# Side chains at the interface of a minibinder and a DUF2283 domain-containing protein

The starting design is a 64-residue helical minibinder modelled against a DUF2283 domain-containing protein. All structures here are predictions, and the effect of each substitution is inferred from the computed interface, not measured.

Target sequence: MRRDYFELDVTNVDWVENDGDPSKPNVVIEFTGAAAELEERLTDRSGNLLDESEVDAALRLTDDLDDPDAGGVVAVTNRITGEFVLELNEDADDVLKFVRAARRYGEATGDDGRYRVEIRVDGEELAVYEKATFLVYSEDGDLLRSHSLIPSGIEL

Starting binder sequence: LRPPEEYTDEEIEALREQKRQRFEELKREEGGLSGEEVWEKHWEYFEPLRHLFFERDWRRRQRQ

A model of the two together, with the target as the first chain:
Amino acid sequence: MRRDYFELDVTNVDWVENDGDPSKPNVVIEFTGAAAELEERLTDRSGNLLDESEVDAALRLTDDLDDPDAGGVVAVTNRITGEFVLELNEDADDVLKFVRAARRYGEATGDDGRYRVEIRVDGEELAVYEKATFLVYSEDGDLLRSHSLIPSGIEL
Amino acid sequence: LRPPEEYTDEEIEALREQKRQRFEELKREEGGLSGEEVWEKHWEYFEPLRHLFFERDWRRRQRQ
């Protein structure tokens, strides 16, 4: 599956800049392609859709963050097998704003689910996940802890 | 863990299976914890493997 078959849209992040009431950040990933391939990657060996403990989301930067046009690759992976489910190109700034909103949401509410991910195929909802972790990696592949949502209670 | 480019495809597949088996073992041994809680408790084991697989696939796609 090619990256350009995916689009990412982020909502519920404006409250951070507007001093509004906290809302759980939401990301929608829209796929316009062969639904069966994506569905297979989101499915375990028993034919059940992966649940939120079985998927991971991450950003891998392709440029230095000092670059105002820095880009990266957003990926969803099967946490159990380590296999890719999907990936897409995004502006690093847009993703990092989302991660900051999710961090502030968790801090403000104490909600264990710090953001929500929807995966859609041709406008139809395929999966929805409530997630707490989102890892950001540098251009060199190093984990950027200060830019990431890491598990609660993990000593660094 | 070694740099991503030093692994063969066979080694990567073996690591994928090892990671999967370890997660299932821990879920059984720690039956009072959800899958998410098992992952979070053992994050230092699982996260580097997840990143290795991500980097491996990332490098292959950059050549295109």
């Amino acid at each position: 599956m090619r990256r350009d078959y995916f689009e990412l849209d982020v909502t519920n992040v404006d409250w951070v800049e507007n001093d509004g009431d906290p809302s759980k950040p939401n990301v929608v990933i829209e796929f316009t392609g062969a639904a069966a391939e994506l569905e297979e990657r989101l499915t375990d060996r028993s034919g059940n859709l992966l649940d939120e403990s079985e998927v991971d989301a991450a950003l891998r930067l392709t440029d230095d963050l000092d670059d105002p046009d820095a880009g990266g690759v957003v990926a969803v992976t099967n946490r159990i097998t380590g296999e890719f489910v999907l990936e897409l190109n995004e502006d690093a700034d847009d993703v990092l704003k989302f991660v900051r909103a999710a961090r502030r949401y968790g801090e403000a509410t104490g909600d264990d689910g710090r953001y929500r991910v929807e995966i859609r195929v041709d406008g139809e909802e395929l999966a929805v996940y409530e997630k707490a972790t989102f890892l950001v990696y540098s251009e060199d592949g190093d984990l950027l802890r200060s830019h990431s949502l890491i598990p609660s209670g993990i000593e660094l | 863990l070694r740099p991503p480019e030093e692994y063969t495809d066979e080694e990567i597949e073996a690591l994928r299976e090892q990671k999967r088996q370890r997660f299932e073992e821990l879920k059984r041994e720690e039956g009072g914890l959800s899958g998410e809680e098992v992952w979070e408790k053992h994050w230092e084991y699982f996260e580097p493997l997840r990143h290795l697989f991500f980097e491996r696939d990332w490098r292959r796609r950059q050549r295109q």

Binder helix 1 lies along the target loop containing I80 and T81, and helix 2 reaches target R79, K131 and P151. Helix 3 runs from binder W43, beside target L135 and I154, to binder F54 and W58, near target R60 and F84. Each variant is built on and compared with the template, the best design so far. Substitutions always refer to the binder.

## Helix 3 and the end of helix 1

F54Y is predicted to improve binding. In helix 3, the phenylalanine rests against target R60, A75 and F84, whereas the tyrosine lies against target Y137. The added hydroxyl may favor a ring position with a more polar edge, although no hydrogen bond appears for it. Binder R16 also gains a salt bridge to target E83, and K19 engages target I80. This variant becomes the template.

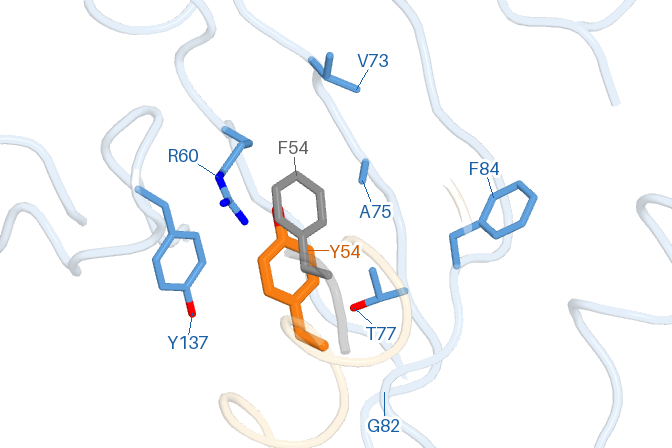
F54Y, with the old side chain in gray, the new one in orange and target residues, including R60, F84 and Y137, in blue. The close-ups each come from a single predicted structure, whose polar contacts are dashed; the text counts only contacts that most of the models share.

With E30Y, predicted affinity decreases. Neither side chain at this helix 1 position touches the target consistently. Binder Y54 loses its contact with target Y137, but the cause is unclear, and E30 stays.

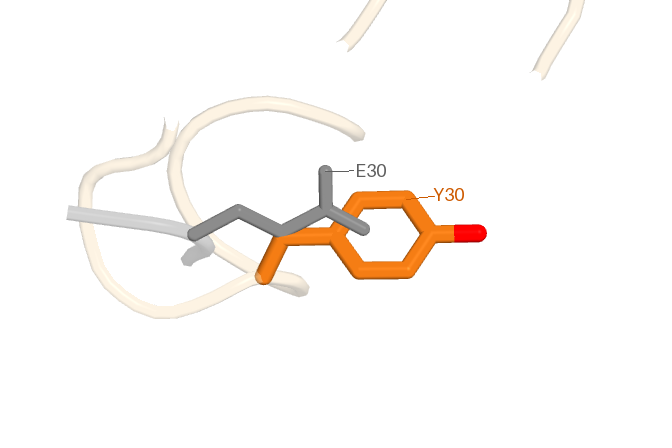
E30Y, with no target residue near enough to be drawn.

F53Y is disfavored by the calculation. Both rings sit against target T81, so the hydroxyl adds polarity to helix 3 without finding a partner. Binder D57 also loses contact with target E83. The template keeps F53.

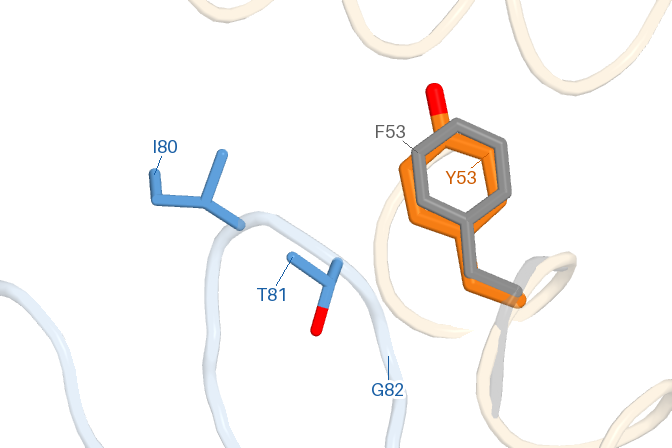
F53Y beside target I80, T81 and G82.

## The binding face of helix 3

W43Q+W58M is predicted to impair binding severely. In the template, W43 covers target I150, P151 and I154, while W58 lies over target R60 and V73. With smaller, flexible side chains replacing both rings, the binder can no longer be placed reliably. Lost nonpolar contact is a plausible cause, but neither substitution can be blamed individually. Both are discarded.

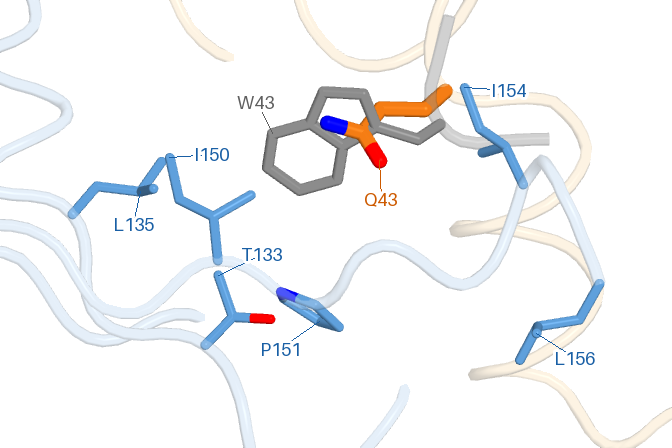
W43Q near target L135, I150, P151 and I154.

For E47I+H51A, predicted affinity is much lower. E47 only grazes target L135 and Y137, but H51 rests on Y137 and hydrogen-bonds to the backbone of target G141. Alanine can supply neither a ring nor a side-chain hydrogen bond, which may contribute, though the isoleucine could matter too. The binding mode becomes uncertain, and the template is unchanged.

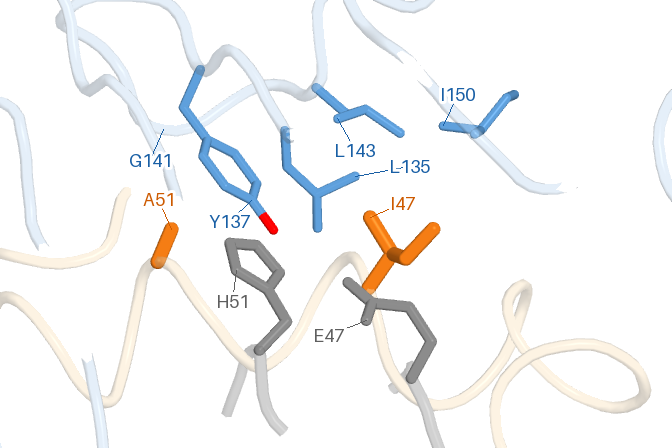
E47I+H51A with target L135, Y137, G141 and L143.

## Helices 1 and 2

The calculation disfavors E36K. From helix 2, the glutamate forms salt bridges with target R79 and K131, whereas the lysine touches target S53. A positive charge probably suits this basic patch poorly. Helix 1 also loses its salt bridges to target E83 and R45, and E36 is retained.

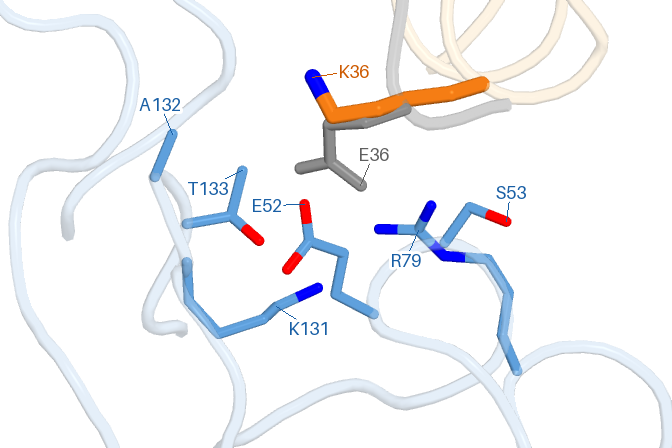
E36K near target S53, R79 and K131.

E37N leaves predicted affinity essentially unchanged. Neither residue at this helix 2 position has a persistent target partner. Binder W39 gains contact with target S53, while K19 loses its hold on target I80, changes that may offset each other. The substitution is not adopted.

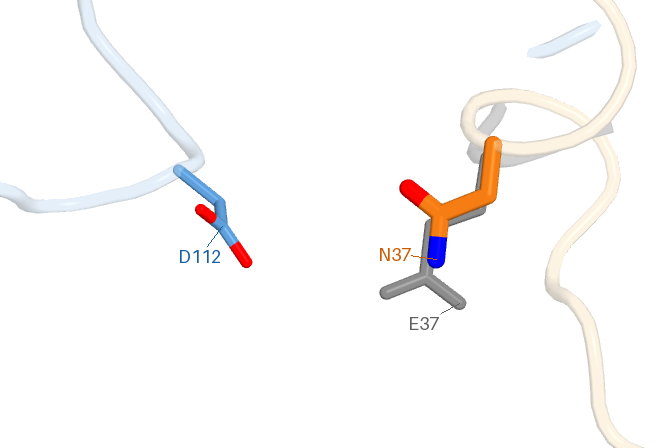
E37N and target D112.

Predicted affinity falls with R16M. In helix 1, the arginine lies against target T81, hydrogen-bonds to its backbone and pairs with target E83. Methionine lacks both the charge and the hydrogen-bond donors, and only brushes target T81 and G82. Binder K19 also loses its backbone hydrogen bonds, suggesting that R16 helps hold the helix against this loop. R16 stays.

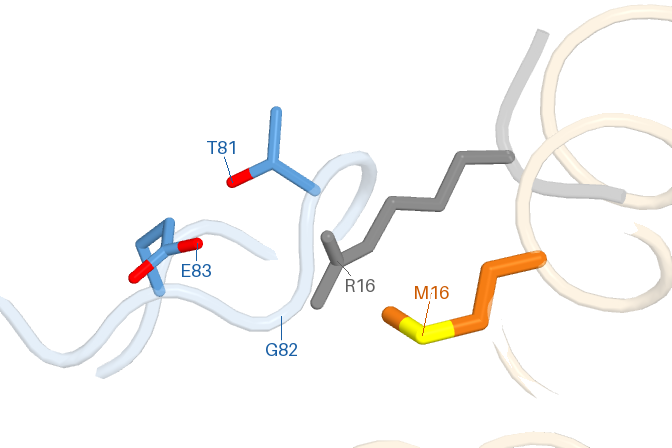
R16M beside target T81, G82 and E83.

K19R+F23Y is predicted to impair binding. R19 preserves the lysine's hydrogen bonds to the backbone of target R79 and I80, but not its packing against I80. Y23 meets I80 as the phenylalanine does. These conservative helix 1 changes find no new partners and may fit the loop less closely, though their effects cannot be separated. Neither is kept.

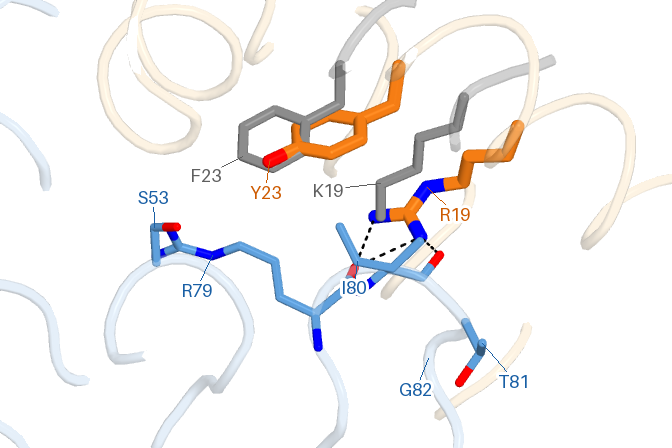
K19R+F23Y around target R79, I80 and T81.

## Helix 2 and the far end of helix 3

With E37Q+D57N, predicted affinity increases substantially. Q37 hydrogen-bonds to target D112, where E37 has no regular contact. In helix 3, D57 bonds to the backbone of target F84 but sits close to the like charge of target E83. N57 instead bonds to the backbone of target G82 and nestles against E83 and F84.

Both substitutions turn an acid into an amide near a target acid, plausibly easing repulsion while adding a hydrogen-bond donor. Their individual shares are unknown, and both enter the template.

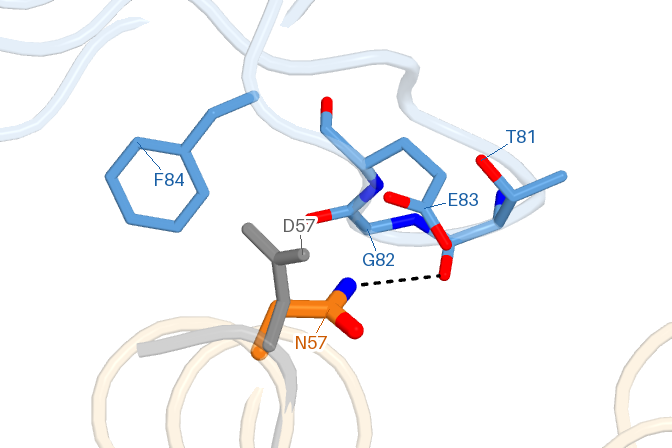
D57N beside target G82, E83 and F84.

F53I lowers predicted affinity. The phenylalanine leans on target T81, while the shorter, branched isoleucine scarcely reaches T81 and G82. The salt bridge between binder R16 and target E83 disappears too. Together with F53Y, this suggests a preference for a flat ring without a polar tip, and F53 remains.

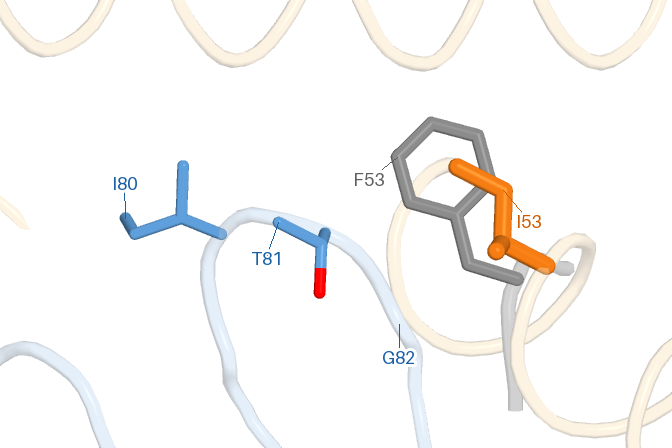
F53I near target I80, T81 and G82.

N57R+W58E is strongly disfavored. It removes the asparagine's hydrogen bond to target G82 and the tryptophan's broad contact with target R60, V73 and F84, and no dependable binding arrangement emerges. Two charged side chains may be poor replacements on this partly nonpolar surface. The pair is dropped without revealing which matters more.

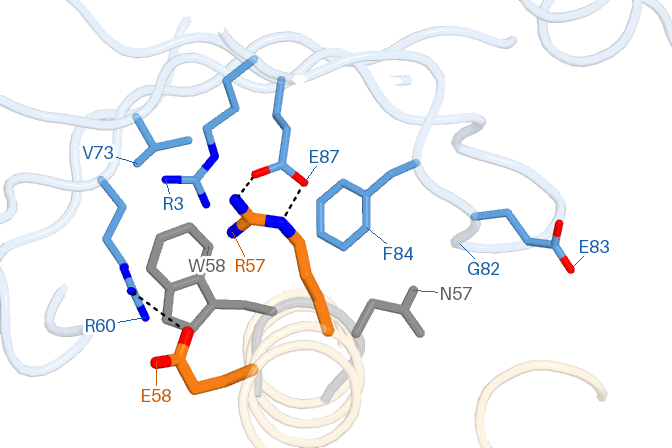
N57R+W58E with target R60, V73, G82, E83 and F84.

## Helix 2 and the first turns of helix 3

Predicted affinity drops sharply with G35Y+W43I. In helix 2, Y35 skims target S53 just as the glycine does. I43 makes only glancing contact with target T133 and I150, in place of the tryptophan's coverage of target L135, I150, P151 and I154. Binder W39 also loses its contacts with target S53 and I80, so either substitution may disturb the seating of helix 2. Neither is carried forward.

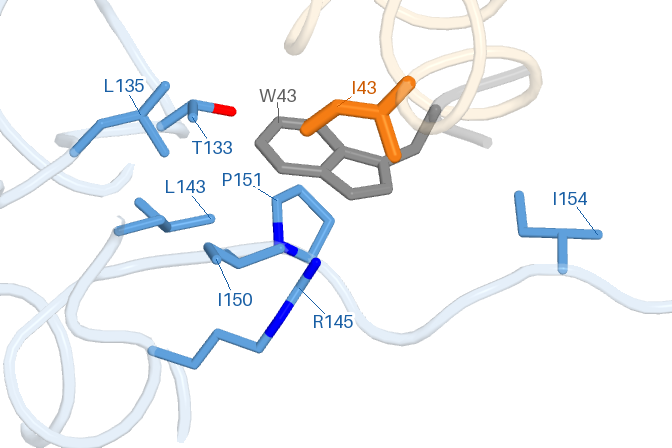
W43I among target T133, L135, I150, P151 and I154.

W43G+E55L is predicted to impair binding. G43 keeps none of the tryptophan's contacts, and L55, further along helix 3, trades the glutamate's salt bridge with target R60 for contact with target G141. The binder shifts on the target, losing salt bridges to target E83 and K131. The rearrangement could stem from either substitution, and the template stands.

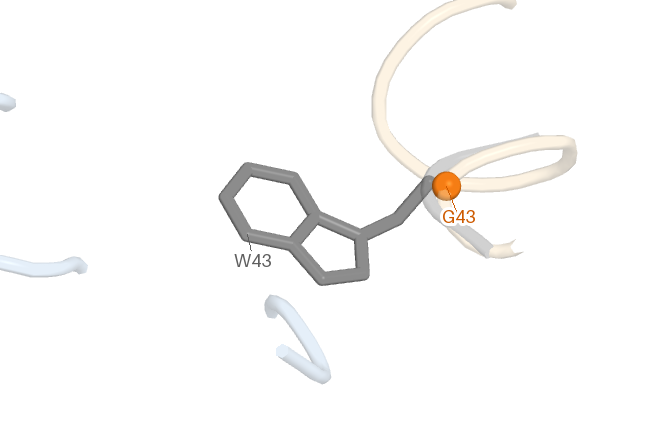
W43G, with the old binder overlaid on the new pose and no target residue close enough to be drawn.

W43P is favored by the calculation. Of the tryptophan's partners, proline retains only target I154. However, binder E47 now also meets I154, and binder R50 hydrogen-bonds to target T133 instead of Y137. Proline is often tolerated in a helix's first turn, and its rigidity may help position helix 3, although the contacts alone do not explain the gain. The earlier replacements at this position all came with a second substitution, so they never showed that tryptophan is required. P43 joins the template.

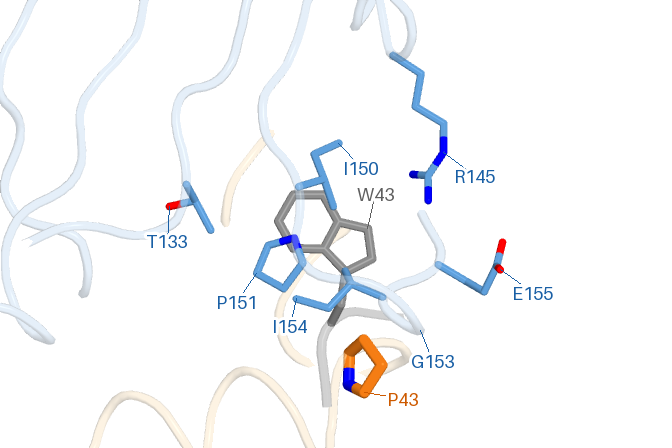
W43P near target I150, P151 and I154.

For E47R, predicted affinity is lower. The helix 3 glutamate rests against target I154, whereas the arginine gives up that contact and approaches target R145. Repulsion between the positive charges is a likely cause. Binder F23 also loses contact with target I80, and E47 is kept.

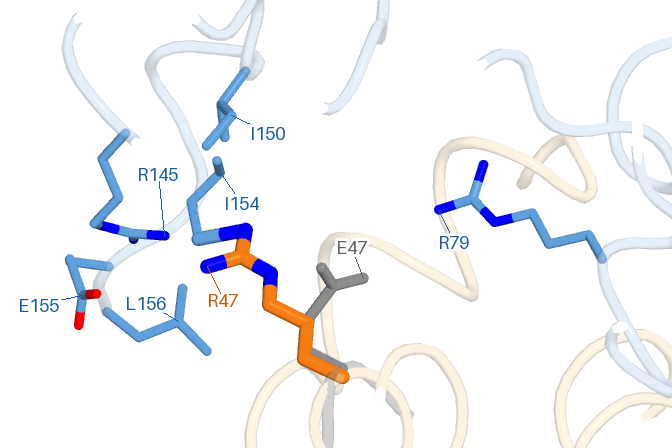
E47R near target R145, I150 and I154.

## The whole interface

The best design overall carries E37Q+W43P+F54Y+D57N. Its interface is modelled with confidence, and its predicted affinity is much higher than that of the starting design.

Final binder sequence: LRPPEEYTDEEIEALREQKRQRFEELKREEGGLSGEQVWEKHPEYFEPLRHLFYERNWRRRQRQ

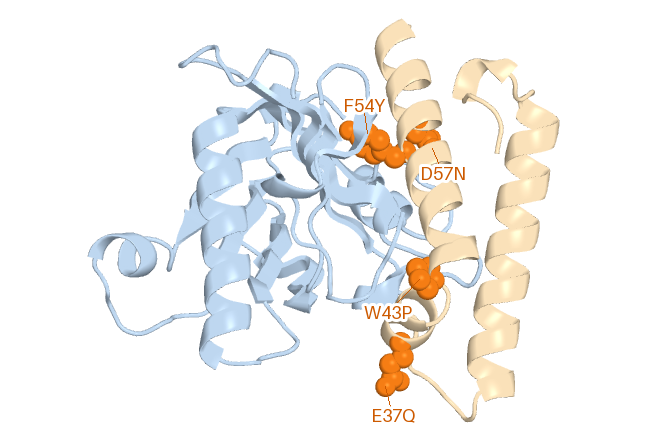
The final complex, with the target in pale blue, the binder in pale orange and side chains that differ from the start as orange spheres.

Along the target loop from R79 to F84, the predictions favor backbone hydrogen bonds combined with close packing. Binder R16, K19 and N57 supply the donors, while F23, W39 and F53 cover target I80 and T81. Tyrosine and isoleucine are both disfavored at binder position 53.

On helix 3, the favored design presents rings: H51 against target Y137 and L143, Y54 against target R60, F84 and Y137, and W58 against target R60, V73 and F84. Every variant replacing H51 or W58 fares much worse in the calculation, though always with another substitution present. At binder position 43, proline is preferred to tryptophan despite its smaller contact area.

Charge also needs matching. The predictions favor a glutamate at binder position 36, facing target R79, and an arginine at position 16, facing target E83. The design also retains salt bridges from binder E17, R50, E55 and R61 to target R45, D56, R60 and E87, respectively. Amides at binder positions 37 and 57 are favored as a pair over acids. The calculations argue against positive charges at binder positions 36 and 47, and against tyrosines at positions 30 and 35, where they find little or nothing to touch.